The target was a disease resistance protein from lamiids, possibly a single domain of it: MQGDPMSMLEKLPNLQKLKLGTCSFVWKEMACHATGFPQLRSLSLSSLGNLEKWVIEDGAMPNLSHLEIYECLQLQMIPDGIKFLGSLKKMNIVHMPEEFCARVHVNDDGREGIDFHKVIHVYPLLPSPYDHP

The starting nanobody, numbered sequentially along its chain, was: QVQLVESGGGSVQAGGSLRLSCAASGSVSYILSMGWYRQAPGKQRELVAAITRGGYTTYADFVKGRFTISRDNAKNTVYLQMNSLKPEDTAVYYCKALASDGYFFFDINDYWGQGTQVTVSS

Folding the sequences together gives this model.
């Protein structure tokens, strides 16, 4: 299949869950446009090896409650547009590089609409040297 | 939901080798990583090596090339090949798994094995 699947998928009026895997998105940039994904509640970006930049416009994904980013090793930052996701309850950042995880912590300053301490859960690529059982 | 069973521990002379195995059972469809930690008496449990679902490996600095972690996805089993063992490697070795109970990785938990003793004598 050719073409960016996001432009079609984001228009689907009843799509509630989406997981994008290794073969489904091959571009360096992803955009979620205003009014896109009106009913989406769960989104997973899984092993998108080429993805470097992700943009979320204000008004995209108004009902998104759960977000996961798993081993998208070229993605440099979470999008600033995360701040627009007022319905977000949980965001899992799984096996991302330490530098990426550090940038997430820098952005956690209690910004409008999202309590990052309660929402974002980080499972780094390098496990803690002293995990507690 | 996930149970981990270690094996392969025992006693060896310094310079010897051991191979630890950890088999995962139960709700094992979505193991995100597996690894080995060790704890000597009076010390904190410390990372030895880990391998992710995607195959990325990491090793503690003290390993210095002596140990190799590998995984058999078909058996949900992780192995630690330990070569050039030193008395300082004497510890209980614990398997740890990070796992999700679903296709979306929203509920992620740690699971630990019971431990297997490794003793390296001079």
């Amino acid at each position: 299949m050719q073409g960016d699947p996001m432009s079609m998928l984001e228009k689907l009026p009843n799509l509630q869950k989406l997981k994008l895997g290794t073969c489904s998105f091959v571009w360096k940039e992803m955009a979620c446009h205003a009014t896109g994904f009106p009913q989406l509640r769960s989104l997973s970006l899984s092993s998108l090896g080429n993805l470097e930049k992700w943009v979320i416009e204000d008004g995209a994904m108004p009902n998104l409650s759960h977000l996961e980013i798993y081993e998208c090793l070229q993605l440099q930052m979470i999008p600033d547009g995360i701040k627009f996701l007022g319905s977000l309850k949980k965001m899992n950042i799984v096996h991302m590089p330490e530098e990426f995880c550090a940038r997430v912590h820098v952005n956690d300053d209690g910004r409008e609409g999202i309590d990052f301490h309660k929402v974002i859960h980080v499972y780094p690529l390098l496990p803690s040297p002293y995990d507690h059982p | 939901q996930v149970q981990l069973v270690e094996s392969g521990g025992g006693s060896v002379q310094a310079g010897g080798s051991l191979r630890l195995s950890c088999a995962a059972s139960g709700s094992v469809s979505y193991i995100l990583s597996m690894g080995w930690y060790r704890q000597a008496p009076g010390k904190q449990r410390e990372l030895v090596a880990a391998i992710t679902r995607g195959g990325y490996t990491t090793y503690a600095d003290f390993v210095k090339g002596r140990f190799t972690i590998s995984r058999d996805n078909a058996k949900n089993t992780v192995y630690l090949q330990m070569n050039s063992l030193k008395p300082e490697d004497t510890a209980v070795y614990y398997c740890k798994a990070l796992a999700s109970d679903g296709y979306f990785f929203f509920d992620i938990n740690d699971y630990w094995g019971q431990g297997t003793q490794v003793t390296v004598s001079s």

All structures and effects on binding described here are a model's predictions, plausible at best, and none was measured.

## Candidate 1

The binder received Leu32Ile in CDR1, Thr52Asp in CDR2 and Phe105Tyr in CDR3. Leu32 had only grazed the target, Thr52 hydrogen-bonded to its Glu71, and Phe105 lay against its Glu68 and Tyr70.

The candidate scored far below the starting design, which remained the reference. No reliable pose emerged, though Asp52 may have repelled the similarly charged Glu71.

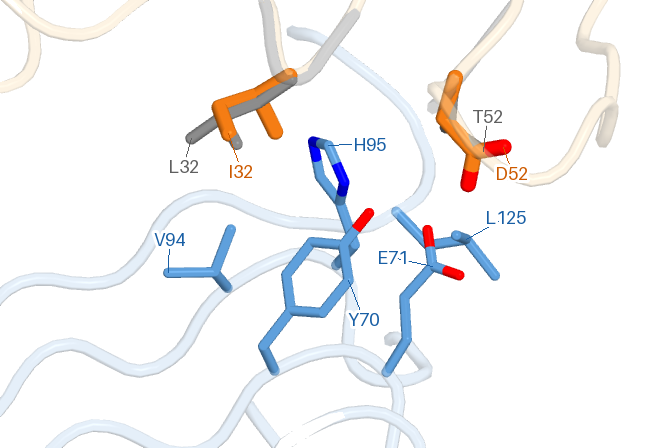
Thr52Asp and Leu32Ile, overlaid on the reference pose near the target's Tyr70, Glu71 and His95, with old side chains gray, new ones orange and target residues blue. In every panel, a dashed line is a polar contact in that particular model; some don't hold up in repeat predictions, and the text doesn't count them.

## Candidate 2

Ser33His, Phe106Tyr and Ile108Phe enlarged three side chains. Ser33 had brushed the target's His95 and Ile108 touched its Tyr123. Phe106 rested on its Ser42, His66, Leu67 and Glu68, with backbone hydrogen bonds to its Lys90 and Asn92.

Predicted binding diminished sharply. The model could not place the binder with confidence, leaving crowding as just one possible cause.

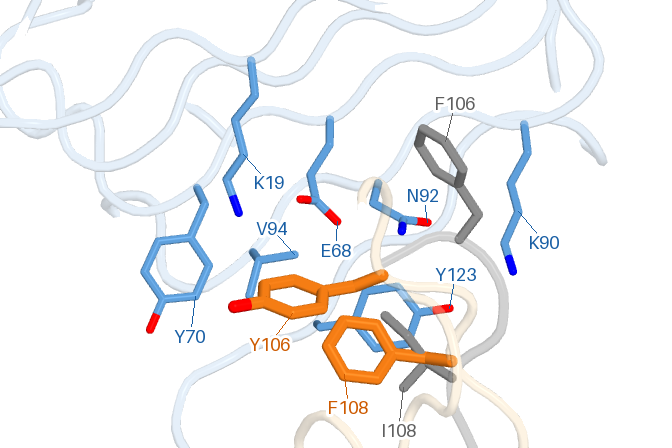
Phe106Tyr and Ile108Phe near the target's Lys90, Asn92 and Tyr123.

## Candidate 3

Tyr30Ser and Ser33Ala altered CDR1 residues with little or no target contact, while Phe106Trp enlarged a closely engaged CDR3 ring.

The modelled interface deteriorated severely, and its arrangement became uncertain. Trp106 was a natural suspect, given how much the old ring had touched.

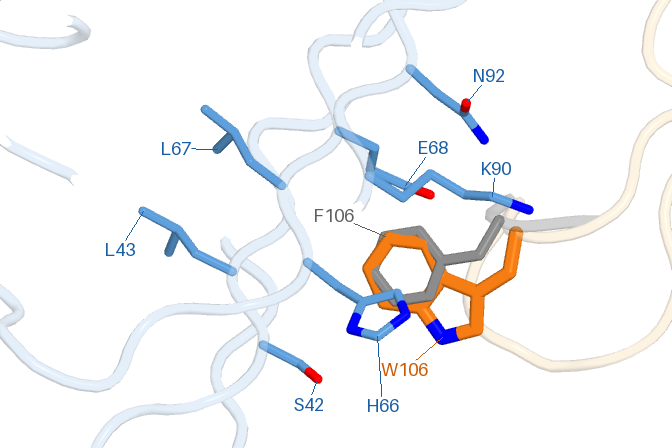
Phe106Trp beside the target's Ser42, His66 and Glu68.

## Candidate 4

This candidate combined Ala50Ile, Thr58Met and Phe104Ile. Ala50 and Thr58 had touched the target's Pro127 and Leu126, respectively, while Phe104 covered its strand residues Lys17, Leu18, Lys19, Ser42 and Ser44.

It scored below the reference. Met58 reached the target's Leu125 as well as Leu126, but Ile50 and Ile104 made only glancing contacts. A short, branched side chain probably could not cover the strands as the flat Phe104 ring had.

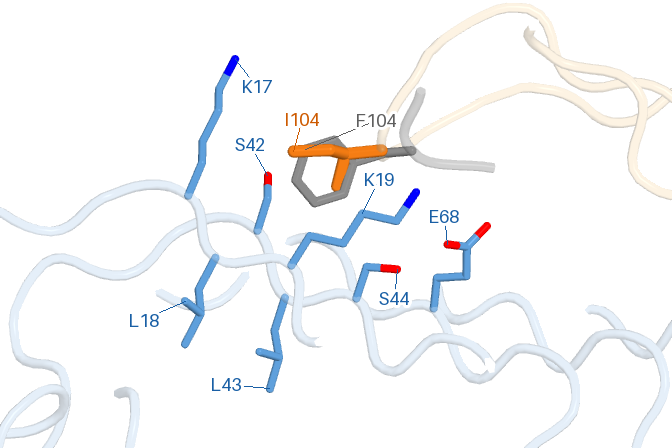
Phe104Ile over the target's Lys17, Lys19, Ser42 and Ser44.

## Candidate 5

Leu32Val and Ser33Asn changed residues lightly touching the target around His95. Leu98Asn replaced a CDR3 side chain that leaned on the target's Tyr123.

Together they were predicted to diminish binding greatly. No dependable pose was found, although polar Asn98 may have been a poorer partner for that aromatic ring.

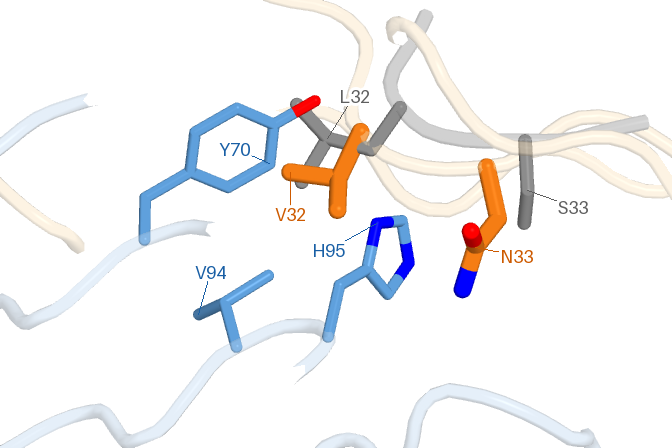
Leu32Val and Ser33Asn near the target's Tyr70, Val94 and His95.

## Candidate 6

Arg53Phe, Tyr56Thr and Ile108Gly replaced residues that had rested against the target's Tyr70, Leu125 and Tyr123, respectively.

The result scored far below the reference, with no settled placement. Shrinking positions 56 and 108 together may have removed too much contact surface.

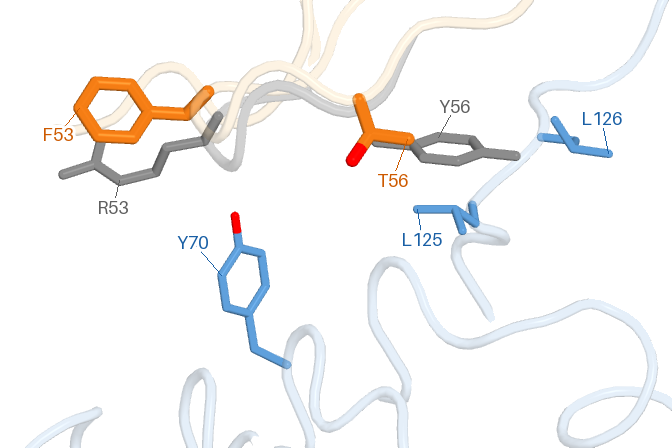
Tyr56Thr and Arg53Phe, overlaid on the reference pose near the target's Tyr70, Leu125 and Leu126.

## Candidate 7

Ser33Phe and Leu98Phe put rings where the binder had met the target's His95 and Tyr123. Asp107Glu lengthened a residue salt-bridged to the target's Lys90.

The modelled interface deteriorated badly. Without a trustworthy pose, crowding by the rings could not be distinguished from a misplaced charge.

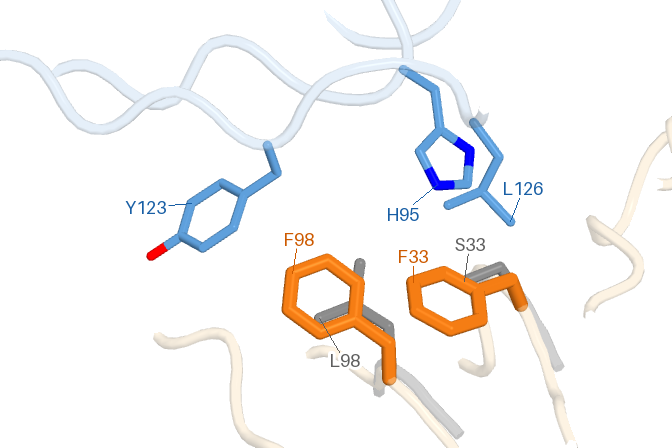
Leu98Phe and Ser33Phe near the target's His95, Tyr123 and Leu126.

## Candidate 8

Arg53Glu, Gly54Leu and Thr58Lys all lay in CDR2. Arg53 had leaned on the target's Tyr70, Gly54 skimmed its Tyr70 and Glu71, and Thr58 touched its Leu126.

These changes were predicted to diminish binding. Lys58 kept the Leu126 contact, but Glu53 hardly reached Tyr70 and Leu54 added little. In CDR3, the binder's Asp107 lost its salt bridge and Phe105 its hydrogen bond to the target's Glu68, suggesting a shift across the interface.

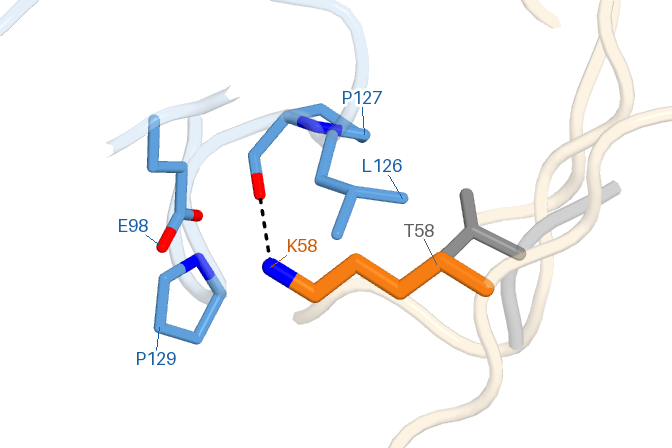
Thr58Lys near the target's Leu126 and Pro127.

## Candidate 9

Tyr56Arg came with Tyr103Asp and Phe105Leu. Tyr56 had touched the target's Leu125, and Tyr103 its Lys19. Phe105, besides lying on the target's Glu68 and Tyr70, had made backbone hydrogen bonds to its Glu68 and Asn92.

The modelled interface improved, and this candidate became the reference. Arg56 formed a salt bridge with the target's Glu71, touched its Leu73 and hydrogen-bonded to its His95 backbone. The binder's Leu32 and Ser33 gained hydrogen bonds to the target's Tyr70 and His95, respectively. Asp103 and Leu105 made only faint contacts, and some framework contacts disappeared, so the long, positive Arg56 was the likeliest contributor, though it was not tested alone.

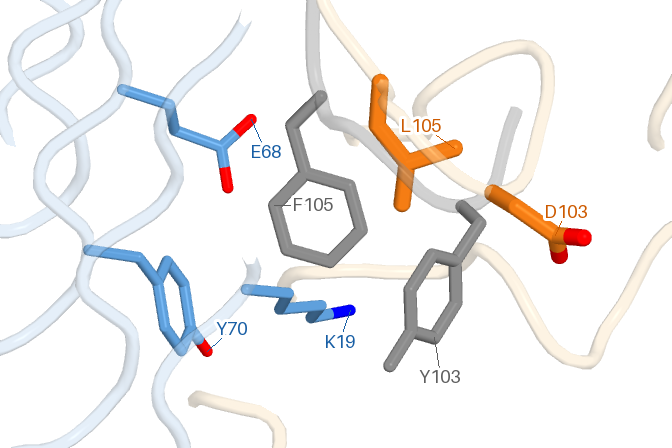
Phe105Leu and Tyr103Asp near the target's Lys19, Glu68 and Tyr70.

## Candidate 10

Leu32Phe, Phe106Leu and Ile108Ala were applied to the new reference. Leu32 now lay against the target's Tyr70, Phe106 against its Ser42, His66 and Glu68, and Ile108 against its Asn92 and Tyr123.

The candidate scored far lower and could not be positioned reliably. The smaller CDR3 side chains may have left the target's strands poorly covered.

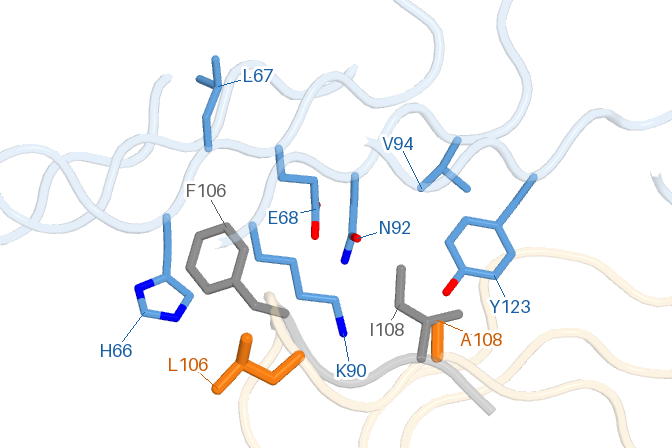
Phe106Leu and Ile108Ala near the target's His66, Asn92 and Tyr123.

## Candidate 11

Arg53Ser, Gly54Asn and Arg56Ile reworked CDR2. Arg53 had made a backbone hydrogen bond to the target's Tyr70 while sitting near its like-charged Lys19. Gly54 had made little contact, and Arg56 paired with the target's Glu71.

Predicted binding fell steeply, and the pose was unresolved. Isoleucine cannot form a salt bridge, which plausibly outweighed any relief of repulsion at position 53.

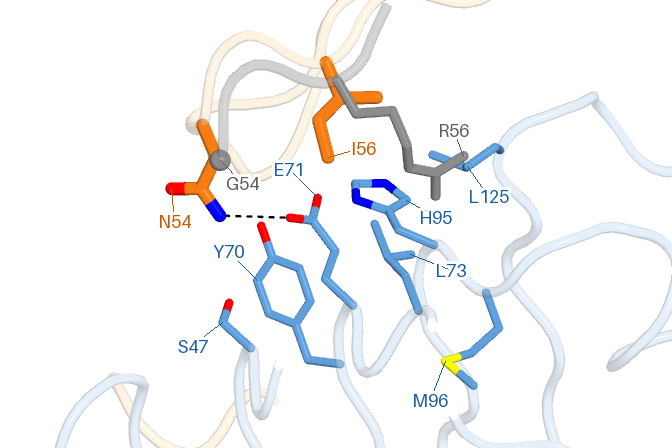
Arg56Ile and Gly54Asn near the target's Glu71, Leu73 and His95.

## Candidate 12

Arg56Ile and Phe106Trp were joined by Asp103Pro. Arg56 had engaged the target's Glu71, Leu73 and His95, Phe106 lay across its strands, and Asp103 scarcely reached its Lys19.

The modelled interface deteriorated greatly. Pro103 gained a backbone hydrogen bond to Lys19, but Ile56 touched only the target's Leu125, and Trp106 lost contact with its Glu68 and Asn92. CDR1's hydrogen bonds to the target also vanished. Losses in all three loops probably added up.

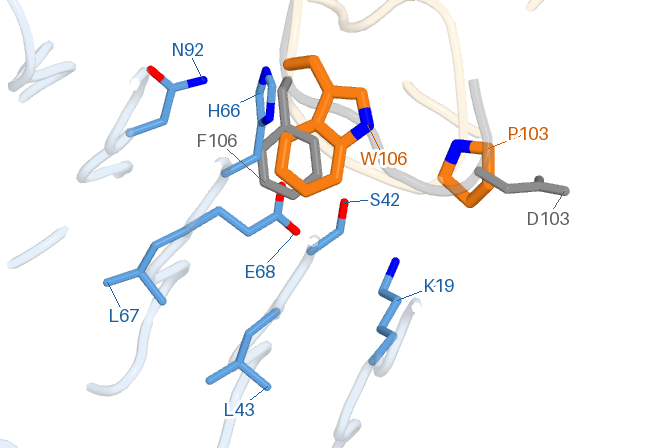
Phe106Trp and Asp103Pro near the target's Lys19, Ser42 and His66.

## Candidate 13

Thr52Arg replaced a small residue nestled among the target's Glu71, His95 and Leu125. Phe106Gly and Ile108Pro changed residues resting on its strands, around His66 and Tyr123.

This combination scored far below the reference, without a credible pose. Arg52 may have been too bulky, while glycine and proline could have disturbed CDR3's backbone.

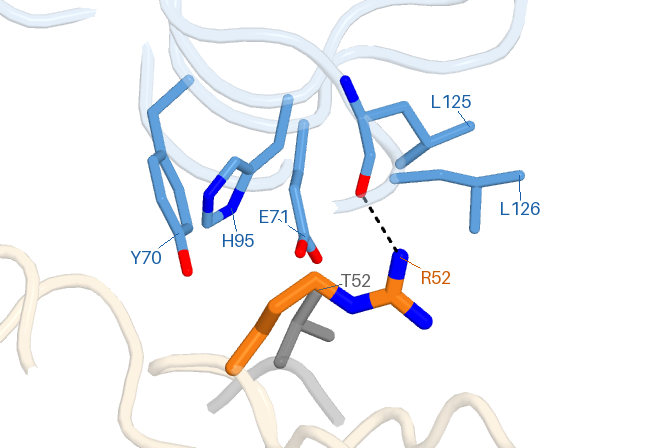
Thr52Arg among the target's Glu71, His95 and Leu125.

## Candidate 14

Leu98Gln, Phe104Tyr and Phe106Tyr made CDR3 more polar. Leu98 had touched the target's Tyr123, and both phenylalanines had spread over its strands around Ser42.

A large loss of binding was predicted. Gln98 exchanged its Tyr123 contact for a hydrogen bond to the target's His95. Tyr104 retained only the target's Ser44, and Tyr106 just grazed its Asn92. The added hydroxyls may have prevented the rings from seating closely.

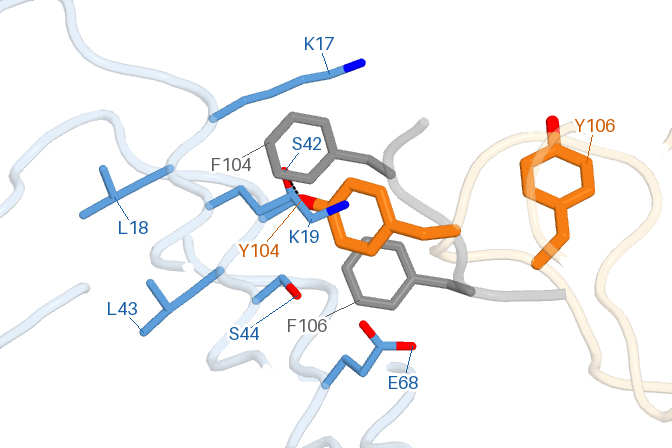
Phe104Tyr and Phe106Tyr near the target's Lys19, Ser42, Ser44 and Glu68.

## Candidate 15

Thr52Ser and Thr58Val accompanied Leu105Phe, a return to the starting residue. Thr52 had hydrogen-bonded to the target's Glu71, Thr58 touched its Leu125 and Leu126, and Leu105 made little contact.

The changes were predicted to boost binding, and all were kept. Ser52 preserved the hydrogen bond, and Val58 met the same leucines with a wholly nonpolar side chain. Phe105 regained its contacts with the target's Glu68 and Tyr70 and its backbone bonds to Glu68 and Asn92. That recovery was the clearest structural gain, although no change was isolated.

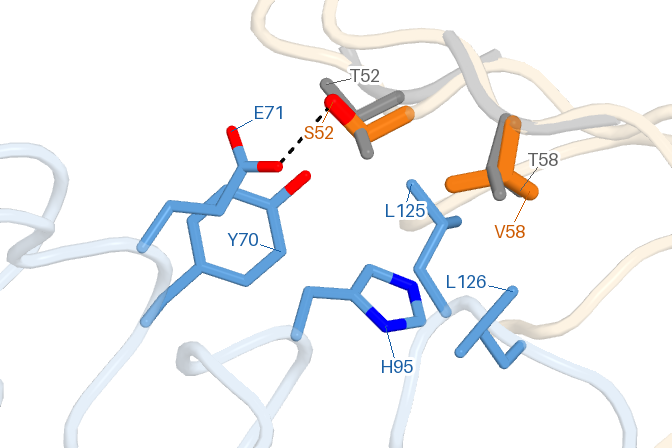
Thr52Ser and Thr58Val near the target's Glu71, Leu125 and Leu126.

## What the predictions favored

Candidate 15 was the best overall, scoring far above the start with a moderately confident modelled interface. It carried Thr52Ser, Tyr56Arg, Thr58Val and Tyr103Asp.

Its sequence was: QVQLVESGGGSVQAGGSLRLSCAASGSVSYILSMGWYRQAPGKQRELVAAISRGGRTVYADFVKGRFTISRDNAKNTVYLQMNSLKPEDTAVYYCKALASDGDFFFDINDYWGQGTQVTVSS

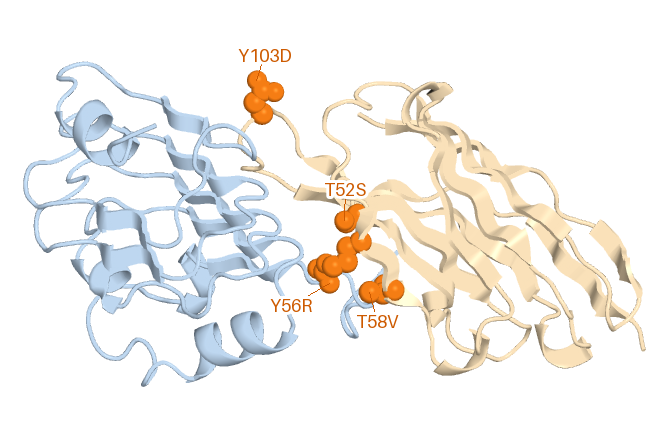
The final complex, with the target pale blue, the binder pale orange and side chains that differ from the start as orange spheres.

Because changes came in groups, preferences at single positions remained inferences. The predictions favored phenylalanines at binder positions 104, 105 and 106, covering the target's strands, with backbone bonds to its Glu68, Lys90 and Asn92. Alongside them, they favored Asp107 opposite the target's Lys90, and aliphatic Leu98 and Ile108 against its Tyr123.

In CDR2, they favored Arg56 and a small hydroxyl-bearing residue at 52, both engaging the target's Glu71, with valine at 58 against its Leu125 and Leu126. In CDR1, Leu32 and Ser33 supported the interface at the target's Tyr70 and His95.

The combinations to avoid, as modelled, were those that replaced Phe104 or Phe106, even with other aromatics, removed Arg56, put a charge at 52, or altered Leu32, Ser33, Arg53, Leu98 or Ile108.